The site on the Ada metal-binding domain-containing protein from Actinomycetes poses a problem of mixed chemistry. Nonpolar side chains lie among threonines, an asparagine and several positively charged arginines, so a binder must cover greasy surface while compensating polar groups for the water they lose.

Target sequence: MIPSREVCLRAVASRDARFDGEFFTAVATTGIYCRPSCPALTPRPENTAFYPTAAAAQDAGFRACRRCRPDTVPGSAAWDVRADT

Starting minibinder, 92 residues: SSLFKKLDRALSDYFSGKESTPGTAMDILEDIMMSGNFSEKDRIELLRVGRKQKKLALKNPKKRKEFIKKLEAYAENFDLPGIKELLAIFKQ

Computed backbone of the complex, before any changes:
Amino acid sequence: MIPSREVCLRAVASRDARFDGEFFTAVATTGIYCRPSCPALTPRPENTAFYPTAAAAQDAGFRACRRCRPDTVPGSAAWDVRADT
Amino acid sequence: SSLFKKLDRALSDYFSGKESTPGTAMDILEDIMMSGNFSEKDRIELLRVGRKQKKLALKNPKKRKEFIKKLEAYAENFDLPGIKELLAIFKQ
């Protein structure tokens, strides 16, 4: 069960990584979903929807943000994404 | 880099009418702008492609307007490097 819409919006606004994996933020006008802590995300509230899982966001037709990689397993190396390899 | 060559090709295909939607170009832009490794060289290359493609876009006003709308959706909801400058080029 995800937090209330108000809590989700506050978590996204503060980029609170403690919520990563707890819910996913989808931006209707772009078709992209993100993790709460996404550094690129500055969504207008009216364009956002919240999903309990990456799978739910994908089923709704959203694709993973390439910056925050919300399609990866929290705690994995891919979730902590690095530029250099 | 090859991403900028791919972007140039995808935008040419879109504005010339060879492709009906900007989808391929938008996917490549996401790769460029959301990589986390956007350098000043990348900004220069992005804007060079943008200025070139604006010339083609002027010949296809409907597709130019459609592309601007797509860029605006990104700029309204994401803080992406180069997006506002690119948008300004196409709006001129």

All structures and outcomes here are computed predictions, and real binding may differ. Each mutant is built on the best design so far, called the reference, and compared with it. Changes carry forward only when a mutant becomes the reference.

## Mutant 1: D79Y

Q: Binder loop residue D79 makes a backbone hydrogen bond with target A40. If I can only afford mutants that improve binding, does D79Y qualify?

A: It doesn't; predicted binding goes down. Tyrosine keeps that bond and touches target T42, while binder M34 and N77 lose some packing. The contacts offer no clear explanation.

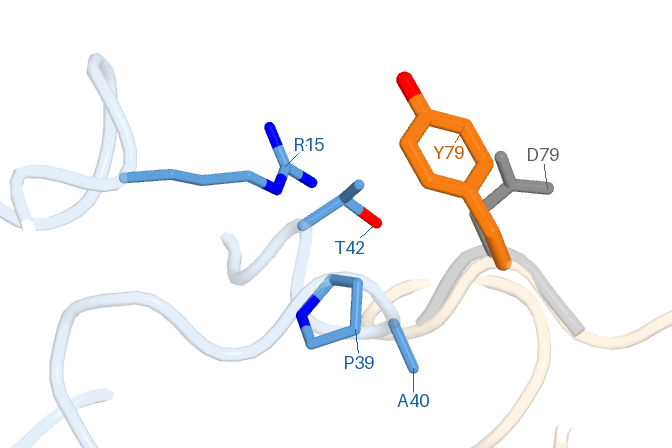
D79Y near target R15, P39, A40 and T42, with the old side chain gray, the new one orange and target residues blue. Throughout, dashed lines are the polar contacts of just the one model drawn; some don't hold up in repeat predictions, and the text doesn't count them.

## Mutant 2: M34L+F78R

Q: M34, in binder helix 2, lies against target R66 and R67. Binder loop residue F78 nestles among target V27, T30, I32, C34, A40 and L41. Would M34L+F78R bind any differently from the reference?

A: Yes, far more weakly in the prediction, with no reliable placement on the target. A charge in that largely nonpolar pocket is a likely cause, though neither change is tested alone.

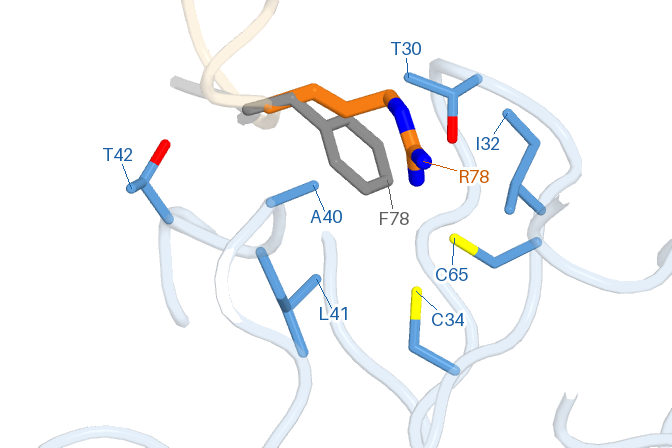
F78R near target I32, C34, A40 and L41.

## Mutant 3: N37D

Q: Binder loop residue N37 has no consistent contact with the target. Is complex formation favoured or disfavoured by N37D?

A: Neither; predicted binding is about the same. Aspartate also finds no lasting partner, suggesting that extra negative charge alone is not enough.

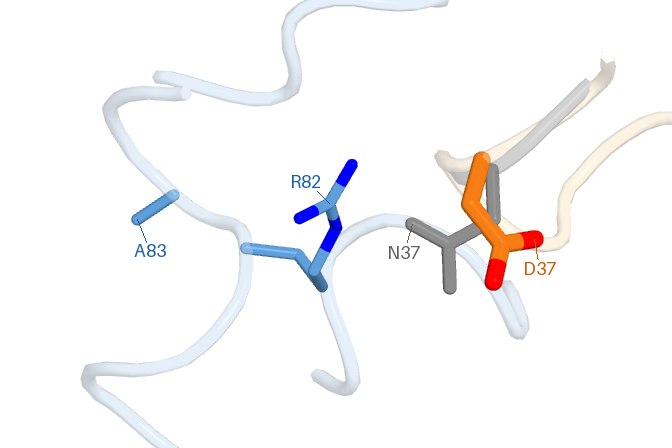
N37D shown with target R82 and A83.

## Mutant 4: N77D+F78Y

Q: N77, in binder helix 4, hydrogen-bonds to target T29 and N47, beside the pocket-filling F78. Does N77D+F78Y make a better binder?

A: No, a far worse one is predicted. Aspartate keeps the same partners, while tyrosine loses target I32. Burying a charge or a hydroxyl may be costly, but their effects cannot be separated here.

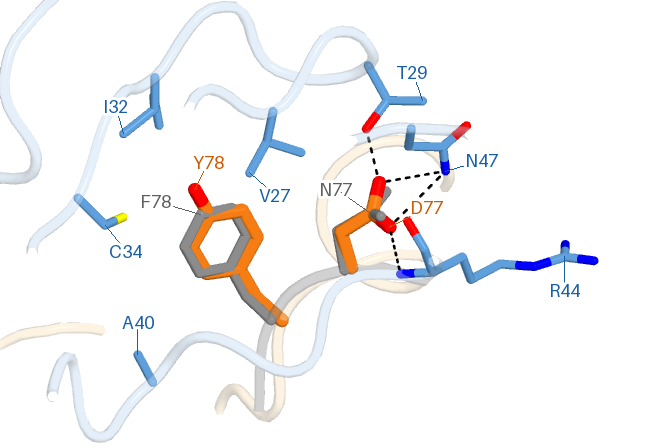
N77D+F78Y near target V27, T29, I32 and N47.

## Mutant 5: E30Y+F78P

Q: E30, in binder helix 2, forms salt bridges with target R63 and R66, and binder F78 fills the pocket. Is E30Y+F78P worse at binding than the reference?

A: Yes, it is predicted to be far worse, and no dependable bound arrangement emerges. Losing the acid, replacing the large ring with backbone-constraining proline, or both could be responsible.

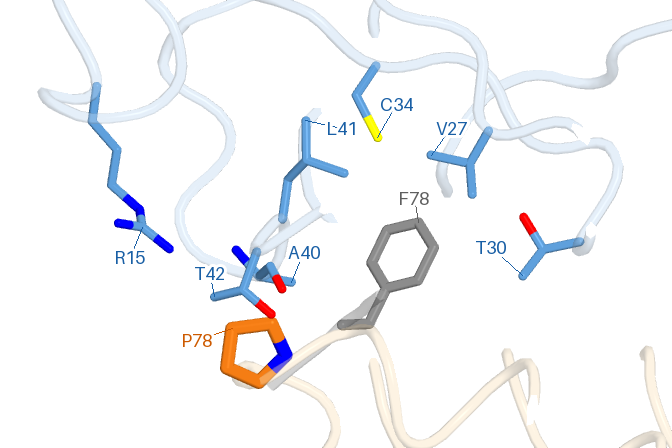
F78P overlaid on the reference's pose, near target V27, C34, A40 and L41.

## Mutant 6: E30D+A73L

Q: Binder E30 pairs with target R63 and R66, and A73, in binder helix 4, touches target T29. Does E30D+A73L earn a place in a budget reserved for improvements?

A: It doesn't; computed binding falls sharply. Aspartate keeps both salt bridges and leucine still touches target T29, so the contacts do not explain the drop or assign it to either change.

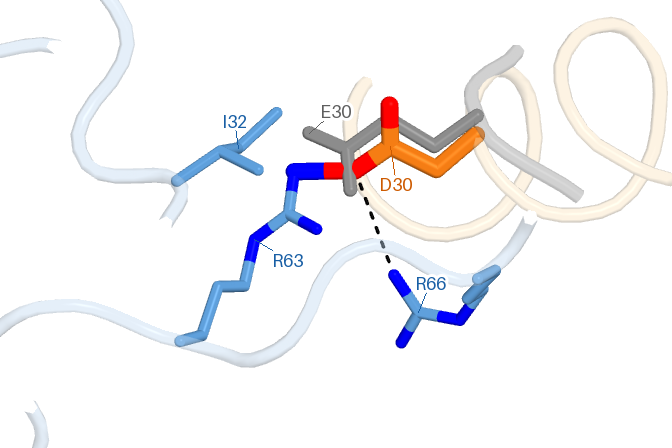
E30D near target I32, R63 and R66.

## Mutant 7: F78M

Q: Binder F78 spans the pocket from target V27 and I32 to A40 and L41. Would F78M alter binding?

A: Yes, it is expected to weaken it. Methionine packs only against target A40, with a backbone hydrogen bond to T42. Being nonpolar seems insufficient, as a flexible chain probably fills this space less well than a broad ring.

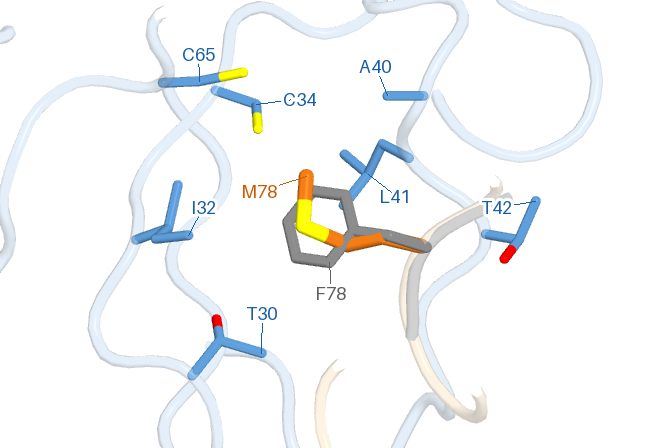
F78M near target I32, C34, A40 and T42.

## Mutant 8: M34E+E76Y

Q: Binder M34 rests on target R66 and R67, and E76, in binder helix 4, on target R44. Does M34E+E76Y favour or disfavour the complex?

A: The modelled complex is favoured, and this mutant becomes the reference. E34 forms a salt bridge with target R63 and a hydrogen bond to the R66 backbone. Y76 stays against target R44 and hydrogen-bonds to it and to E46. Either set of new bonds could supply the gain.

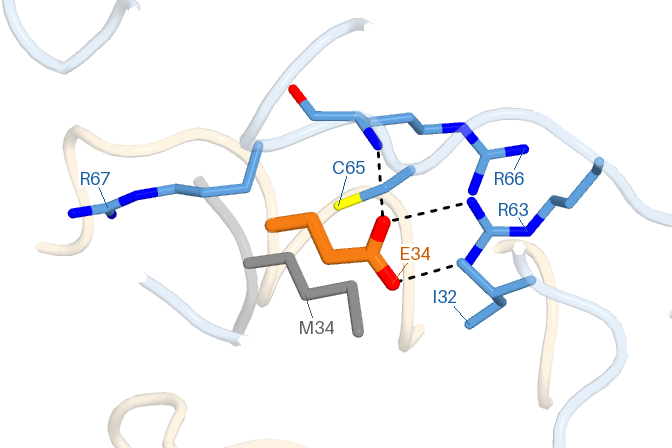
M34E near target R63, R66 and R67.

## Mutant 9: N77V+F78Y

Q: Binder N77 still bonds to target T29 and N47, and binder F78 still occupies the pocket. Does N77V+F78Y improve the binder?

A: No, predicted binding is much worse, and the binder's position is uncertain. Valine cannot make side-chain hydrogen bonds and tyrosine brings a hydroxyl to a nonpolar patch, so both may contribute.

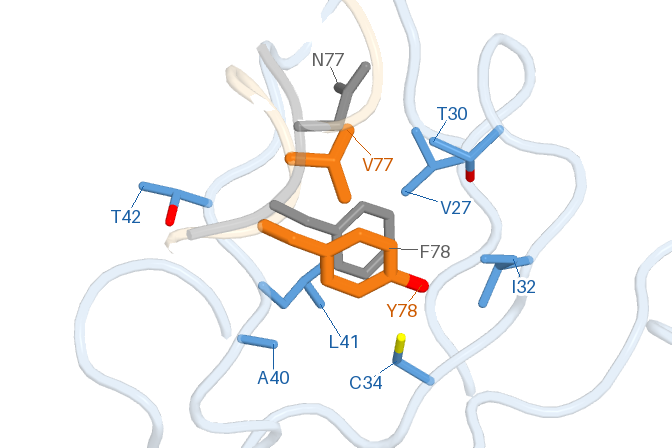
N77V+F78Y near target V27, T30, I32 and L41.

## Mutant 10: Y76E+N77D

Q: Binder Y76 contacts target R44 and E46, while binder N77 bonds to target T29 and N47. Is Y76E+N77D a poorer binder than the reference?

A: Yes, far poorer by prediction. E76 trades the bond to target E46 for a salt bridge with R44, and D77 retains asparagine's hydrogen-bond partners. Adjacent acids may be costly to strip of water, even with a new salt bridge.

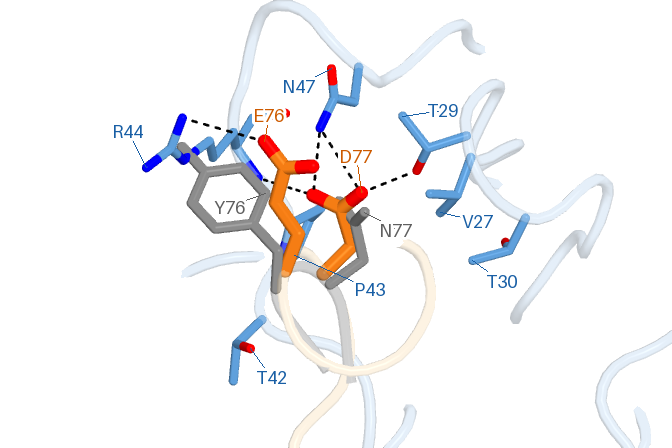
Y76E+N77D near target T29, R44 and N47.

## Mutant 11: N77D

Q: Binder N77 lies against target V27 and T30 while bonding to T29 and N47. If I pay only for stronger binding, does N77D alone qualify?

A: It doesn't; predicted binding drops steeply. The hydrogen bonds persist, and only the contact with target T30 disappears. The likely cost is chemical: aspartate has asparagine's shape, but carries a charge and lacks the amide's hydrogen-bond donor.

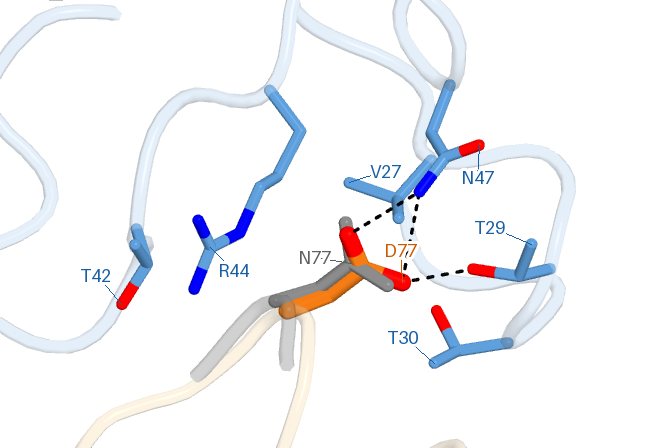
N77D near target V27, T29, T30 and N47.

## Mutant 12: E34F+G36D

Q: Binder E34 engages target R63 and R66, while binder loop residue G36 just grazes target R67. Would E34F+G36D bind differently?

A: Yes, more strongly in the prediction, making it the new reference. F34 lies against target I32, C65, R66 and R67, D36 touches target R67, and binder E30 regains its salt bridge to target R66. The ring plausibly helps by covering nonpolar surface, including the arginine stems, but D36 may share the credit.

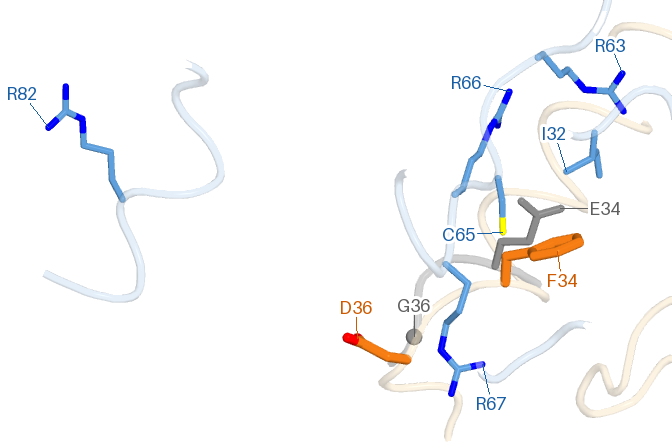
E34F+G36D near target I32, C65, R66 and R67.

## Mutant 13: Y76E+N77S

Q: Binder Y76 bonds to target R44 and E46, and binder N77 to target T29 and N47. Is association favoured or disfavoured by Y76E+N77S?

A: Disfavoured, as modelled. E76 pairs with target R44 and bonds to N47, but sits near the like-charged E46. S77 bonds only through its backbone, to target T42. Repulsion and serine's short reach may both matter.

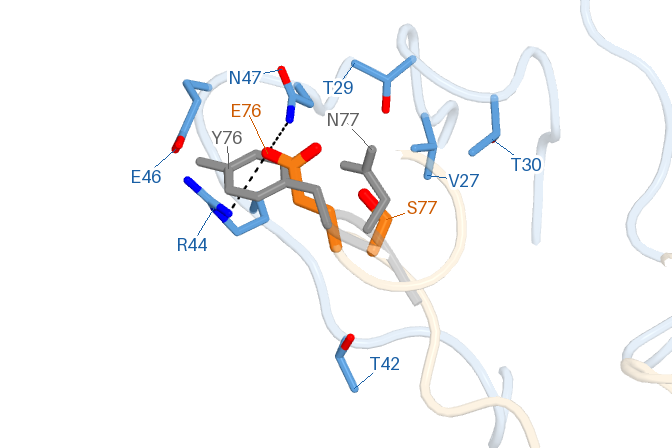
Y76E+N77S near target T42, R44, E46 and N47.

## Mutant 14: F34Y+L80M

Q: Binder F34 covers target I32, C65, R66 and R67, and binder loop residue L80 brushes target A40. Does F34Y+L80M give a better binder?

A: No, a worse one is expected. Y34 touches only target A40 and R67, and M80 has no regular partner. The hydroxyl may displace the ring, although methionine's part is unresolved.

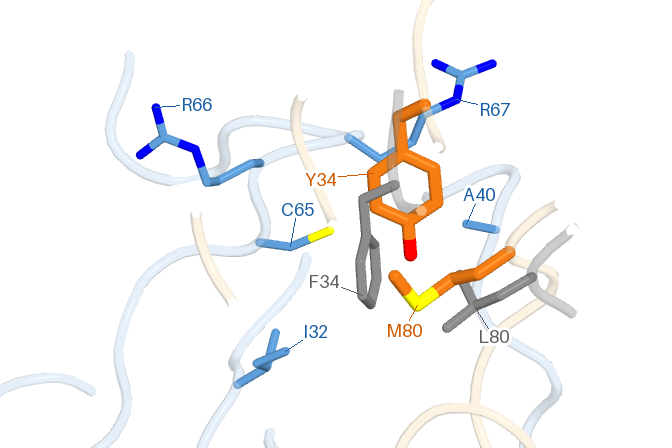
F34Y+L80M near target I32, A40, C65 and R67.

## Mutant 15: E30W+D31I

Q: In binder helix 2, E30 pairs with target R63 and R66, and D31 with target R66. Does E30W+D31I bind less well than the reference?

A: Yes, much less well by prediction. Tryptophan spreads over target I32, R63 and R66 and bonds to the A64 backbone, while isoleucine scarcely reaches R66. The added packing apparently cannot replace the acids' salt bridges.

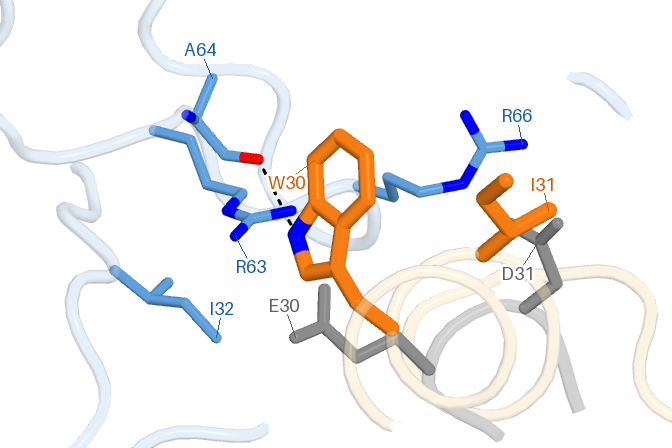
E30W+D31I near target I32, R63, A64 and R66.

## Mutant 16: N77Q

Q: The amide of binder N77 links target T29 and N47. Is N77Q worth funding if only gains count?

A: It isn't; computed binding declines. Glutamine touches more of the target and keeps the bond to N47 but loses that to T29, while binder F78 loses target V27. The longer side chain probably misplaces the amide.

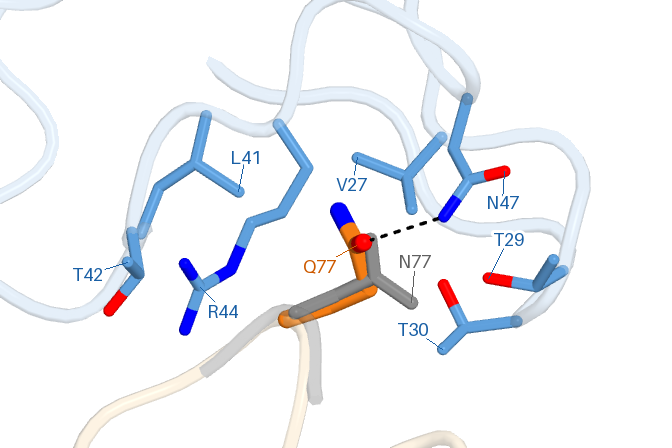
N77Q near target V27, T29, R44 and N47.

## Mutant 17: E30G

Q: Binder E30 bridges target R63 and R66. Would E30G make any difference to binding?

A: Yes, it is predicted to be weaker. Glycine hardly meets target R66, and binder Y74 loses its hydrogen bond to target R63. The missing acid is a likely cause, and glycine may also loosen the helix.

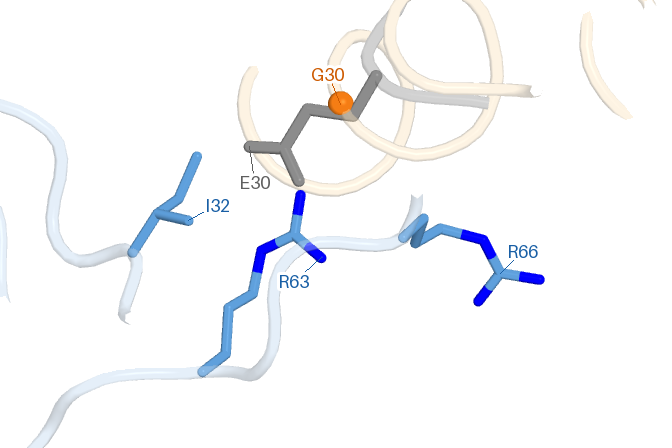
E30G near target I32, R63 and R66.

## Mutant 18: N77D

Q: In the reference, now carrying F34 and D36, N77 touches target V27 and bonds to T29 and N47. Does N77D favour or disfavour the complex in this setting?

A: It disfavours the predicted complex. Aspartate keeps those contacts and adds target P43 and the R44 backbone, while binder Y76 loses its bond to target E46. Extra contacts seemingly do not repay the cost of enclosing a charge.

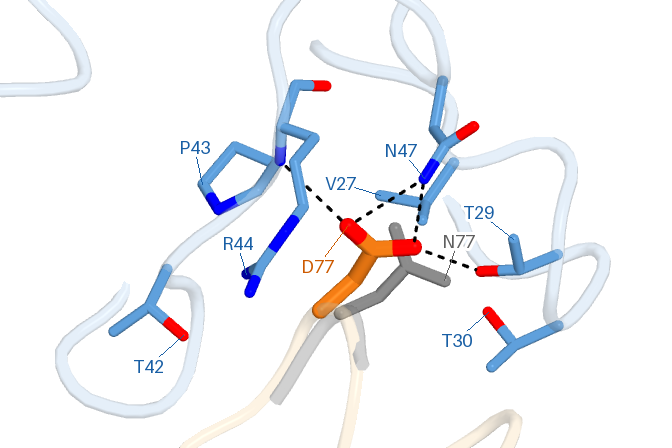
N77D near target T29, P43, R44 and N47.

## Mutant 19: E30D

Q: Binder E30 forms salt bridges with target R63 and R66. Does E30D alone make this a better binder?

A: Yes, predicted binding improves, and the change is kept. D30 pairs with target R63 and rests against R66 without that salt bridge, while binder D27 also pairs with R63. The shorter acid may fit better, but the D27 bridge appears in poorer mutants too, so the contacts do not settle why. Mutant 6's loss may therefore stem from A73L, though its reference differs.

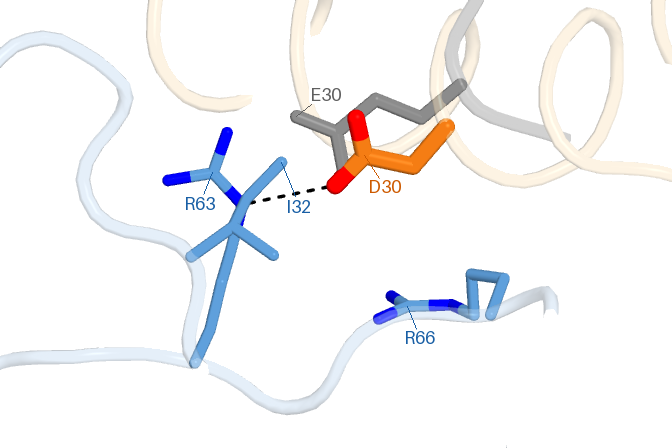
E30D near target I32, R63 and R66.

## What this target wants

The best design overall is mutant 19. It carries E30D+M34F+G36D+E76Y relative to the start and is predicted to bind far better, with a confidently modelled interface.

Final sequence: SSLFKKLDRALSDYFSGKESTPGTAMDILDDIMFSDNFSEKDRIELLRVGRKQKKLALKNPKKRKEFIKKLEAYAYNFDLPGIKELLAIFKQ

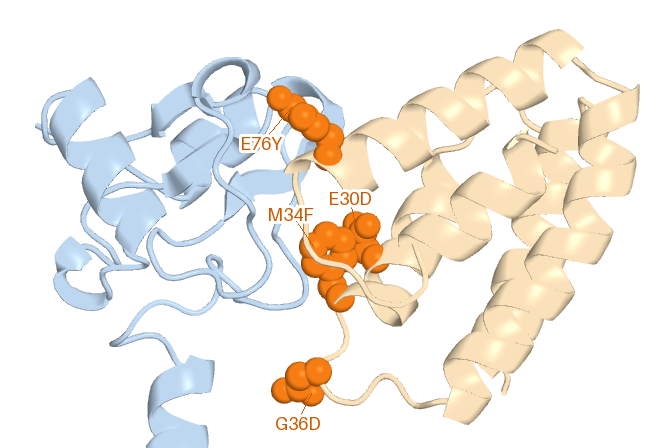
The whole final complex, with the target pale blue, the binder pale orange and side chains that differ from the start as orange spheres.

The predictions favour an interface anchored by binder N77 and F78. Position 77 prefers a short, neutral amide between target T29 and N47, with both aspartate and glutamine faring worse. Position 78 prefers phenylalanine in the pocket around target I32, C34, A40 and L41. Methionine falls short there, as does every pair of changes that introduces arginine, proline or tyrosine at that position.

Facing target R63 and R66, the favoured design has acids at binder positions 27, 30 and 31. Aspartate is preferred at 30, and every mutant lacking an acid there fares worse. The predictions also favour binder F34 over target I32 and C65, D36 beside target R67, and Y76 by target R44 and E46, though each is introduced alongside another change. They argue against tyrosine at binder position 79 and, less certainly, against tyrosine at 34 or a bulkier side chain at 73.